An antibody Fv against a bacterial GIY-YIG nuclease family protein

The starting design is an Fv whose heavy chain lies against the target's strands while its light chain meets a basic helix. All structures and outcomes here are computed, not measured. Numbering is sequential along each chain.

Target: MPYFVYEVVTHPDSGAKLLTYLETYPKYREAKLRVKEERDAHPDRDQQEFRLVFAKNQVEAEKLLSIPRDERVIGDI

Starting design: VH: EVQLVESGGGLVQPGGSLRLSCAASGFTFSDYVMHWVRQATGKGLEWVSGISIYDYTYYPDSVKGRFTISRENAKNSLYLQMNSLRAGDTAVYYCARELLGYDFDKYGMDVWGQGTTVTVSS VL: DIQMTQSPSTLSASVGDRVTITCRASQSILDDLAWYQQKPGKAPKLLIYKATTLQSGVPSRFSGSGSGTEFTLTISSLQPDDFATYYCKQHLDLTTFGQGTKVEIK

Computed backbone of the complex, before any changes:
Amino acid sequence: MPYFVYEVVTHPDSGAKLLTYLETYPKYREAKLRVKEERDAHPDRDQQEFRLVFAKNQVEAEKLLSIPRDERVIGDI
Amino acid sequence: EVQLVESGGGLVQPGGSLRLSCAASGFTFSDYVMHWVRQATGKGLEWVSGISIYDYTYYPDSVKGRFTISRENAKNSLYLQMNSLRAGDTAVYYCARELLGYDFDKYGMDVWGQGTTVTVSS
Amino acid sequence: DIQMTQSPSTLSASVGDRVTITCRASQSILDDLAWYQQKPGKAPKLLIYKATTLQSGVPSRFSGSGSGTEFTLTISSLQPDDFATYYCKQHLDLTTFGQGTKVEIK
Repeated sequence: MPYFVYEVVTHPDSGAKLLTYLETYPKYREAKLRVKEERDAHPDRDQQEFRLVFAKNQVEAEKLLSIPRDERVIGDI
Repeated sequence: EVQLVESGGGLVQPGGSLRLSCAASGFTFSDYVMHWVRQATGKGLEWVSGISIYDYTYYPDSVKGRFTISRENAKNSLYLQMNSLRAGDTAVYYCARELLGYDFDKYGMDVWGQGTTVTVSS
Repeated sequence: DIQMTQSPSTLSASVGDRVTITCRASQSILDDLAWYQQKPGKAPKLLIYKATTLQSGVPSRFSGSGSGTEFTLTISSLQPDDFATYYCKQHLDLTTFGQGTKVEIK
């Protein structure tokens, strides 16, 4: 099940991230719909606080989520 | 230069088999979702198969059970094994890489090869 | 299965015209839509991804709009290089192309 969905909250003062595991899905569609569901349920929060990650396991997923935001895509063009 | 080059197309009889190859260069192949897309003469594009960066494979019903996508990251190569071929499989076959976002959100197929032609005819 | 239906199938236009192509999904695909241009004998070229974002190197006369089930590709002022066939593609659940829209010289 390679699609992980997390809540990611950044402390405004320190910049530290709090990662809360929500669910793992076998299909991309399921994870995308779960992220939309969470974002729709929290319209007052930053959309980036609910994210999907494709990873081999939860340790890798949390490592990827801990990296500072980068506007570049994987395999940057 | 980012490049994809297909090979292995040819003439084959119905019921036969053929293996397509796609050689990638100019980018980190293992970071990309890869696809095969076909197009019959005068027809539209038809997605045939996809493979994730962790080798999860995907197929439409039209080819499931007959076609097998695979990759060799060490050789920068993508493959399509096509078995039980039918006249309806006659097409140009393209390989394509898929652009992914930071969160692995799928964006679209940003680089395509030139295509290789498969003709299934008695 | 998600079906993608383009309209029109063929469109005749002159240089300078505003051209609009519509793509409809059989169920919501969020913003997981891309637009491609294809010229005869060539591989497709990505124009727009995530419904509205222009791919690098694509002229600004191209734009995309829509979300959910209805999407539009617009060419604000058609140029000679734009006579081609255009495809939409969803990638929320597997991958499905529309049947294509051919833009021809009037």

Heavy-chain CDR-H2 and CDR-H3 gather around target F54, with heavy-chain D103 paired to target R51. Light-chain D31 and D32 and heavy-chain D105 form salt bridges with target K32. This design is the first baseline.

Swapped into the baseline, heavy-chain D103V and D105Y are predicted to impair binding. V103 packs on target L64, and Y105 packs on K32 and L52 and hydrogen-bonds to R39. These contacts apparently cannot repay the lost salt bridges to R51 and K32.

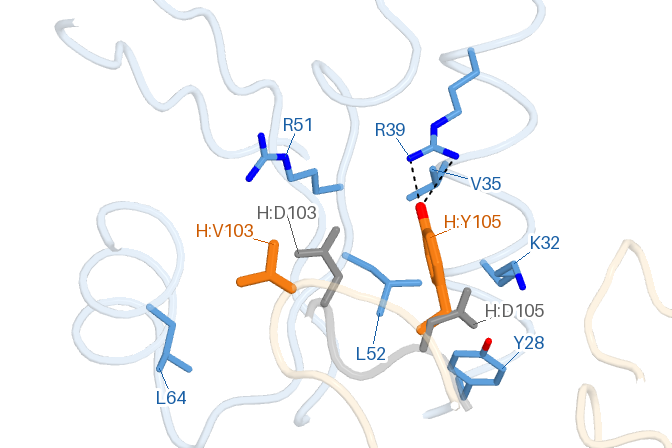
Heavy-chain D103V and D105Y near target K32, R39, R51 and L64, with old side chains gray, new ones orange and target residues blue. Each close-up shows one of several predicted models, with close polar atoms joined by dashes; the description keeps to bonds found in a majority of the models.

Heavy-chain Y56F with Y102I is computed as roughly equivalent to the baseline, which stays. Position 56 trades target P2 for F54, and 102 trades R51 for R69, plausibly an even exchange.

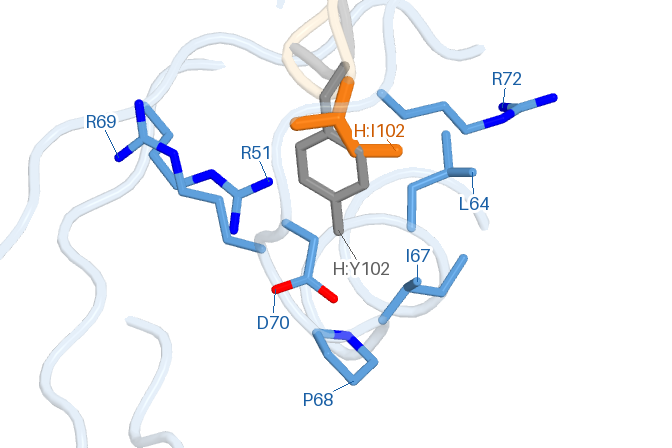
Heavy-chain Y102I beside target R51 and R69.

Heavy-chain L100I and F104M likely leave complex formation about unchanged, and are dropped. I100 loses a marginal touch on target I74. Flexible M104 keeps V53 and F54 and adds Y3, Y28 and L52, but gives up L64.

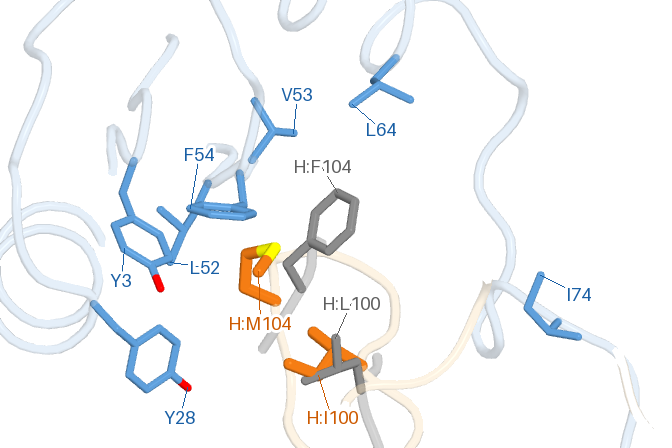
Heavy-chain F104M and L100I with target Y28, F54 and I74.

Heavy-chain I53L and Y102Q boost predicted binding and enter the baseline. L53 still packs on target F54, while Q102 moves from R51 to R69. I102 made that same move in a neutral mutant, so the contacts do not explain the gain.

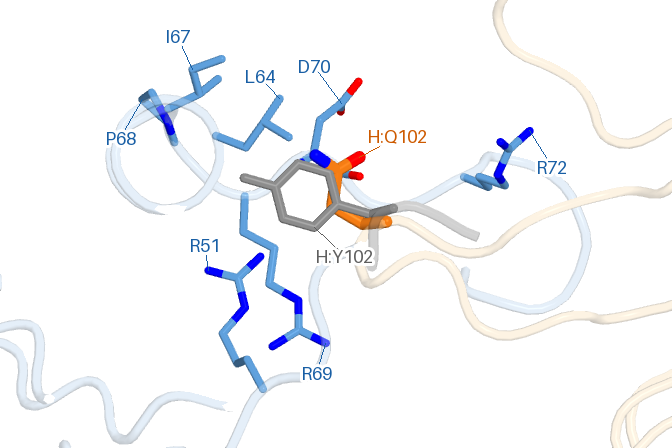
Heavy-chain Y102Q among target R51, I67 and R69.

Against this baseline, heavy-chain D105Y with light-chain D31W is modelled as far worse. Y105 turns a faint contact into packing on target K32 and L52, but W31 surrenders its K32 salt bridge and finds no stable partner. Heavy-chain D103 also loses R51. Removing acids around the lysine again looks costly.

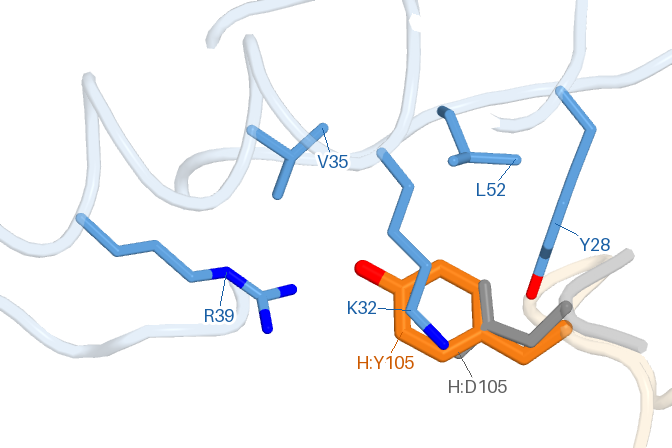
Heavy-chain D105Y near target K32 and L52.

Heavy-chain D103T and F104R likely favor complex formation, and both are carried forward. T103 gives up salt bridges to target R51 and R69, but hydrogen-bonds to the L52 backbone, packs on V53 and L65, and pairs backbone to backbone with F54. R104 retains the phenylalanine's packing on F54 and L64 while adding an E60 salt bridge and a hydrogen bond to the F54 backbone. Both side chains combine polar and nonpolar parts, which probably suits an exposed strand edge.

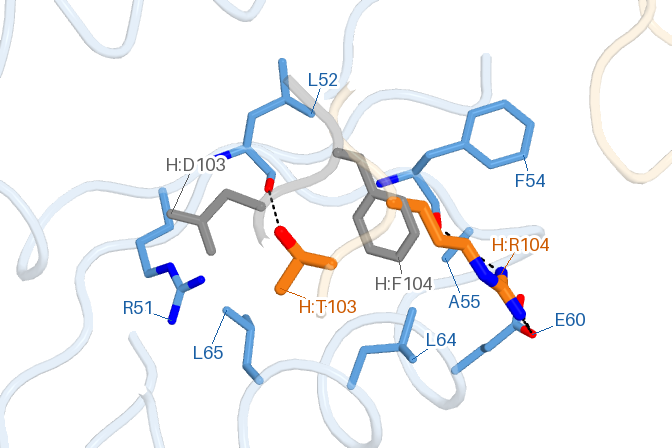
Heavy-chain D103T and F104R with target L52, F54, E60 and L65.

Introducing heavy-chain Y32D and L100P sharply impairs predicted binding. Both old residues packed on target I74 and hydrogen-bonded to the backbone there or at G75. Both replacements turn to R72, D32 through a salt bridge. Proline has no amide hydrogen to donate, and releasing this loop may explain the loss.

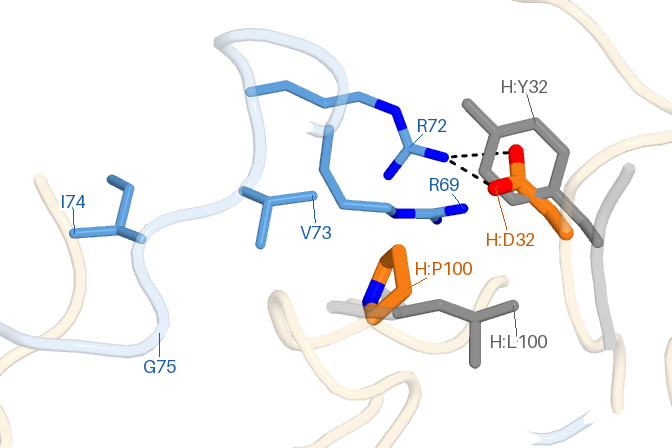
Heavy-chain L100P and Y32D by target R72, I74 and G75.

Light-chain L30R with D32W is computed as far worse than the baseline. No reliable pose emerges, so new contacts are unknown. L30 packed on target K32, L33 and K36, and D32 paired with K32. Adding positive charge and bulk while removing an acid plausibly conflicts with this helix.

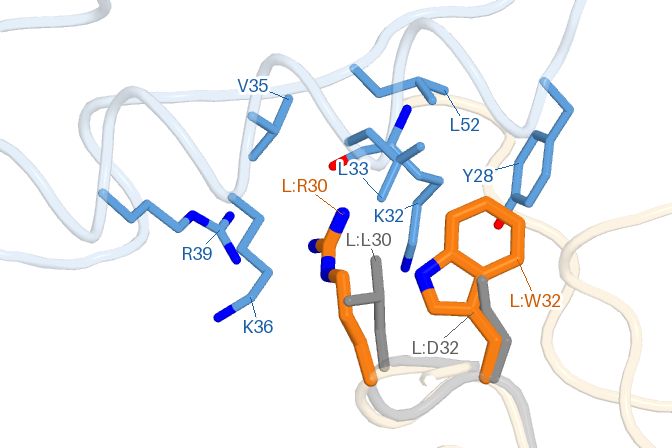
Light-chain L30R and D32W, laid onto the earlier pose, near target K32, L33 and K36.

Heavy-chain T103I and light-chain D32Q likely disfavor complex formation strongly. I103 keeps its backbone pairing with target F54 but has no hydroxyl for L52. Neutral Q32 touches Y28 and K32, yet its salt bridge to K32 disappears, as does that of light-chain D31. Either change could be responsible.

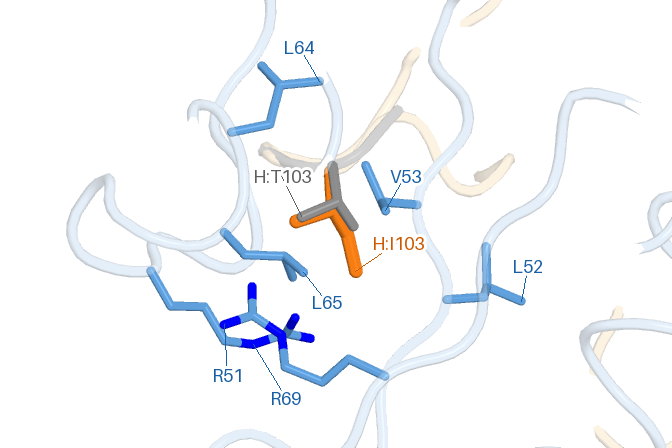
Heavy-chain T103I beside target R51, L52 and V53.

Placed in the baseline, heavy-chain R104Y and K106Y greatly weaken predicted binding. Y106 keeps target Y28 and adds a hydrogen bond to Y3. Y104 only packs on F54, losing E60, L64 and the backbone hydrogen bond, which seems the likelier cause.

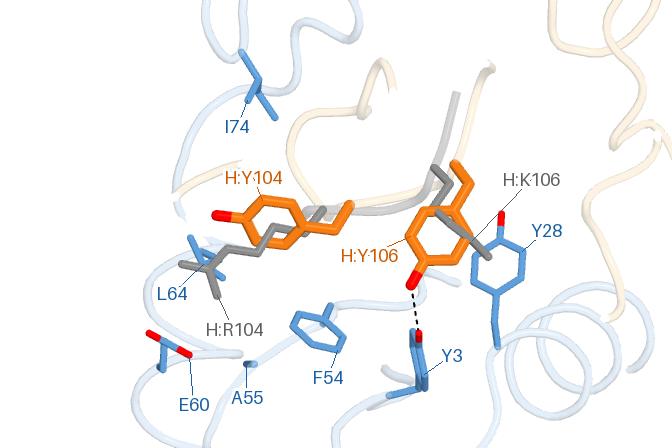
Heavy-chain R104Y and K106Y with target Y3, Y28, F54 and E60.

Heavy-chain L53Y with T103D is modelled as worse than the baseline. Y53 still packs on target F54. D103 leaves the strand for a salt bridge with R39, and heavy-chain R104 loses E60 and L64, suggesting that the neighbors hold their places together.

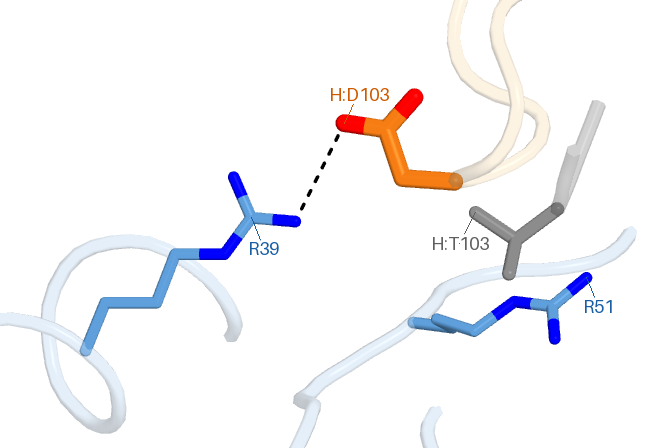
Heavy-chain T103D near target R39 and R51, with the old binder laid onto the new pose.

Heavy-chain T103V and light-chain L92F likely disfavor complex formation. F92 adds target L33 to the leucine's contacts with R29 and K32. V103 matches threonine's shape and keeps V53, L65 and the F54 pairing, but loses the L52 hydrogen bond, again hinting that the hydroxyl matters.

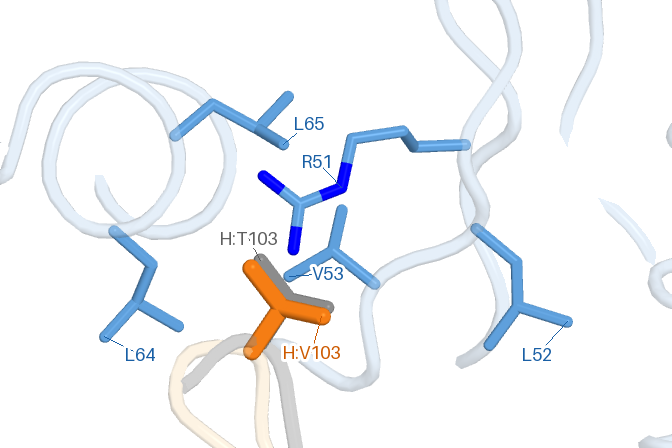
Heavy-chain T103V by target L52, V53 and L65.

The heavy-chain G101Y and light-chain L92G changes severely impair predicted binding, leaving no trustworthy pose. G101 only brushed target V73 and I74, where a ring may not fit. Glycine at 92 removes the side chain that packed on R29 and K32.

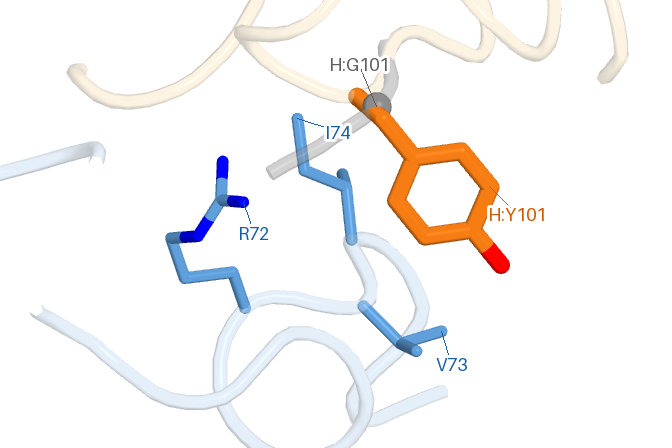
Heavy-chain G101Y near target R72, V73 and I74.

Light-chain L30I with L92F is computed as better and becomes the baseline. I30 keeps target K32, L33 and K36, F92 again adds L33, and light-chain D32 gains contacts with Y28 and K32. Fuller coverage of the helix probably helps. L92F also appeared alongside heavy-chain T103V, which casts further suspicion on that valine, though neither light-chain change is isolated.

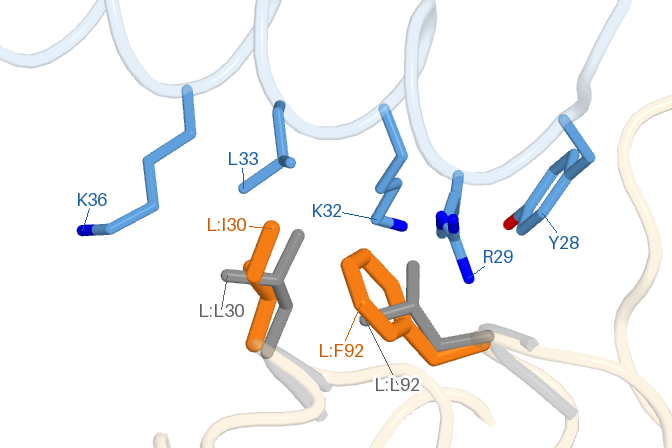
Light-chain L92F and L30I against target R29, K32, L33 and K36.

Heavy-chain G26K and Y58R likely disfavor complex formation by a wide margin. Position 26 stays clear of the target, while 58 exchanges a slight touch on target Y3 for packing on I77. The pose shifts, and heavy-chain T103 loses L52 and V53. The contacts do not show what triggers the shift.

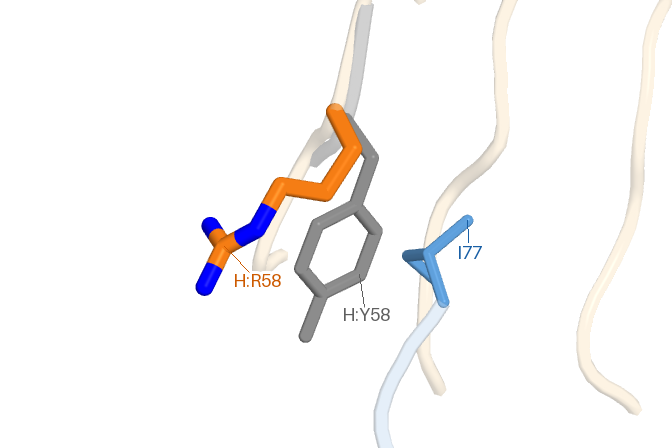
Heavy-chain Y58R near target I77, with the old binder laid onto the new pose.

Swapped into the baseline, heavy-chain Y54N and L100I are predicted to impair binding greatly. Y54 packed on target F54 and K56 and hydrogen-bonded to E60, whereas the shorter N54 touches only M1. Heavy-chain Y56 loses P2 and F54 too. Position 100 stays marginal, so the missing tyrosine is the probable cause.

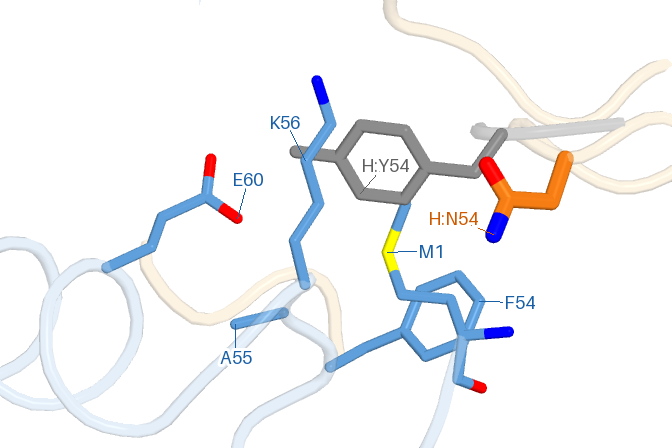
Heavy-chain Y54N with target M1, F54, K56 and E60.

The best design carries heavy-chain I53L, Y102Q, D103T and F104R with light-chain L30I and L92F. It is predicted to bind far better than the start, with a confidently modelled interface.

Final design: VH: EVQLVESGGGLVQPGGSLRLSCAASGFTFSDYVMHWVRQATGKGLEWVSGISLYDYTYYPDSVKGRFTISRENAKNSLYLQMNSLRAGDTAVYYCARELLGQTRDKYGMDVWGQGTTVTVSS VL: DIQMTQSPSTLSASVGDRVTITCRASQSIIDDLAWYQQKPGKAPKLLIYKATTLQSGVPSRFSGSGSGTEFTLTISSLQPDDFATYYCKQHFDLTTFGQGTKVEIK

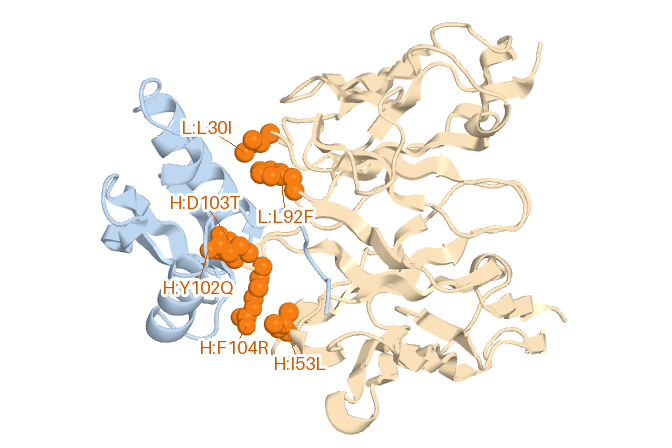
The final complex, target pale blue and binder pale orange, with changed side chains as orange spheres.

The changes all came in pairs, so preferences at single positions are inferences. Around target L52 to F54 and E60, the predictions favor side chains that both pack and hydrogen-bond: heavy-chain threonine at 103, arginine at 104 and tyrosine at 54. Heavy-chain Q102 ends up bonding to target R51 and the L64 and I67 backbones, while heavy-chain Y32 holds G75. On the helix, they favor light-chain acids at 31 and 32 for target K32, flanked by hydrophobic residues at 30 and 92.

Mutants fare worse in the predictions when they remove those acids, replace heavy-chain T103 with an aliphatic or acidic residue, or give up heavy-chain Y32, Y54 or R104. Added bulk at heavy-chain 101 or 105, proline at heavy-chain 100, and arginine at heavy-chain 58 or light-chain 30 also accompany losses and look best avoided.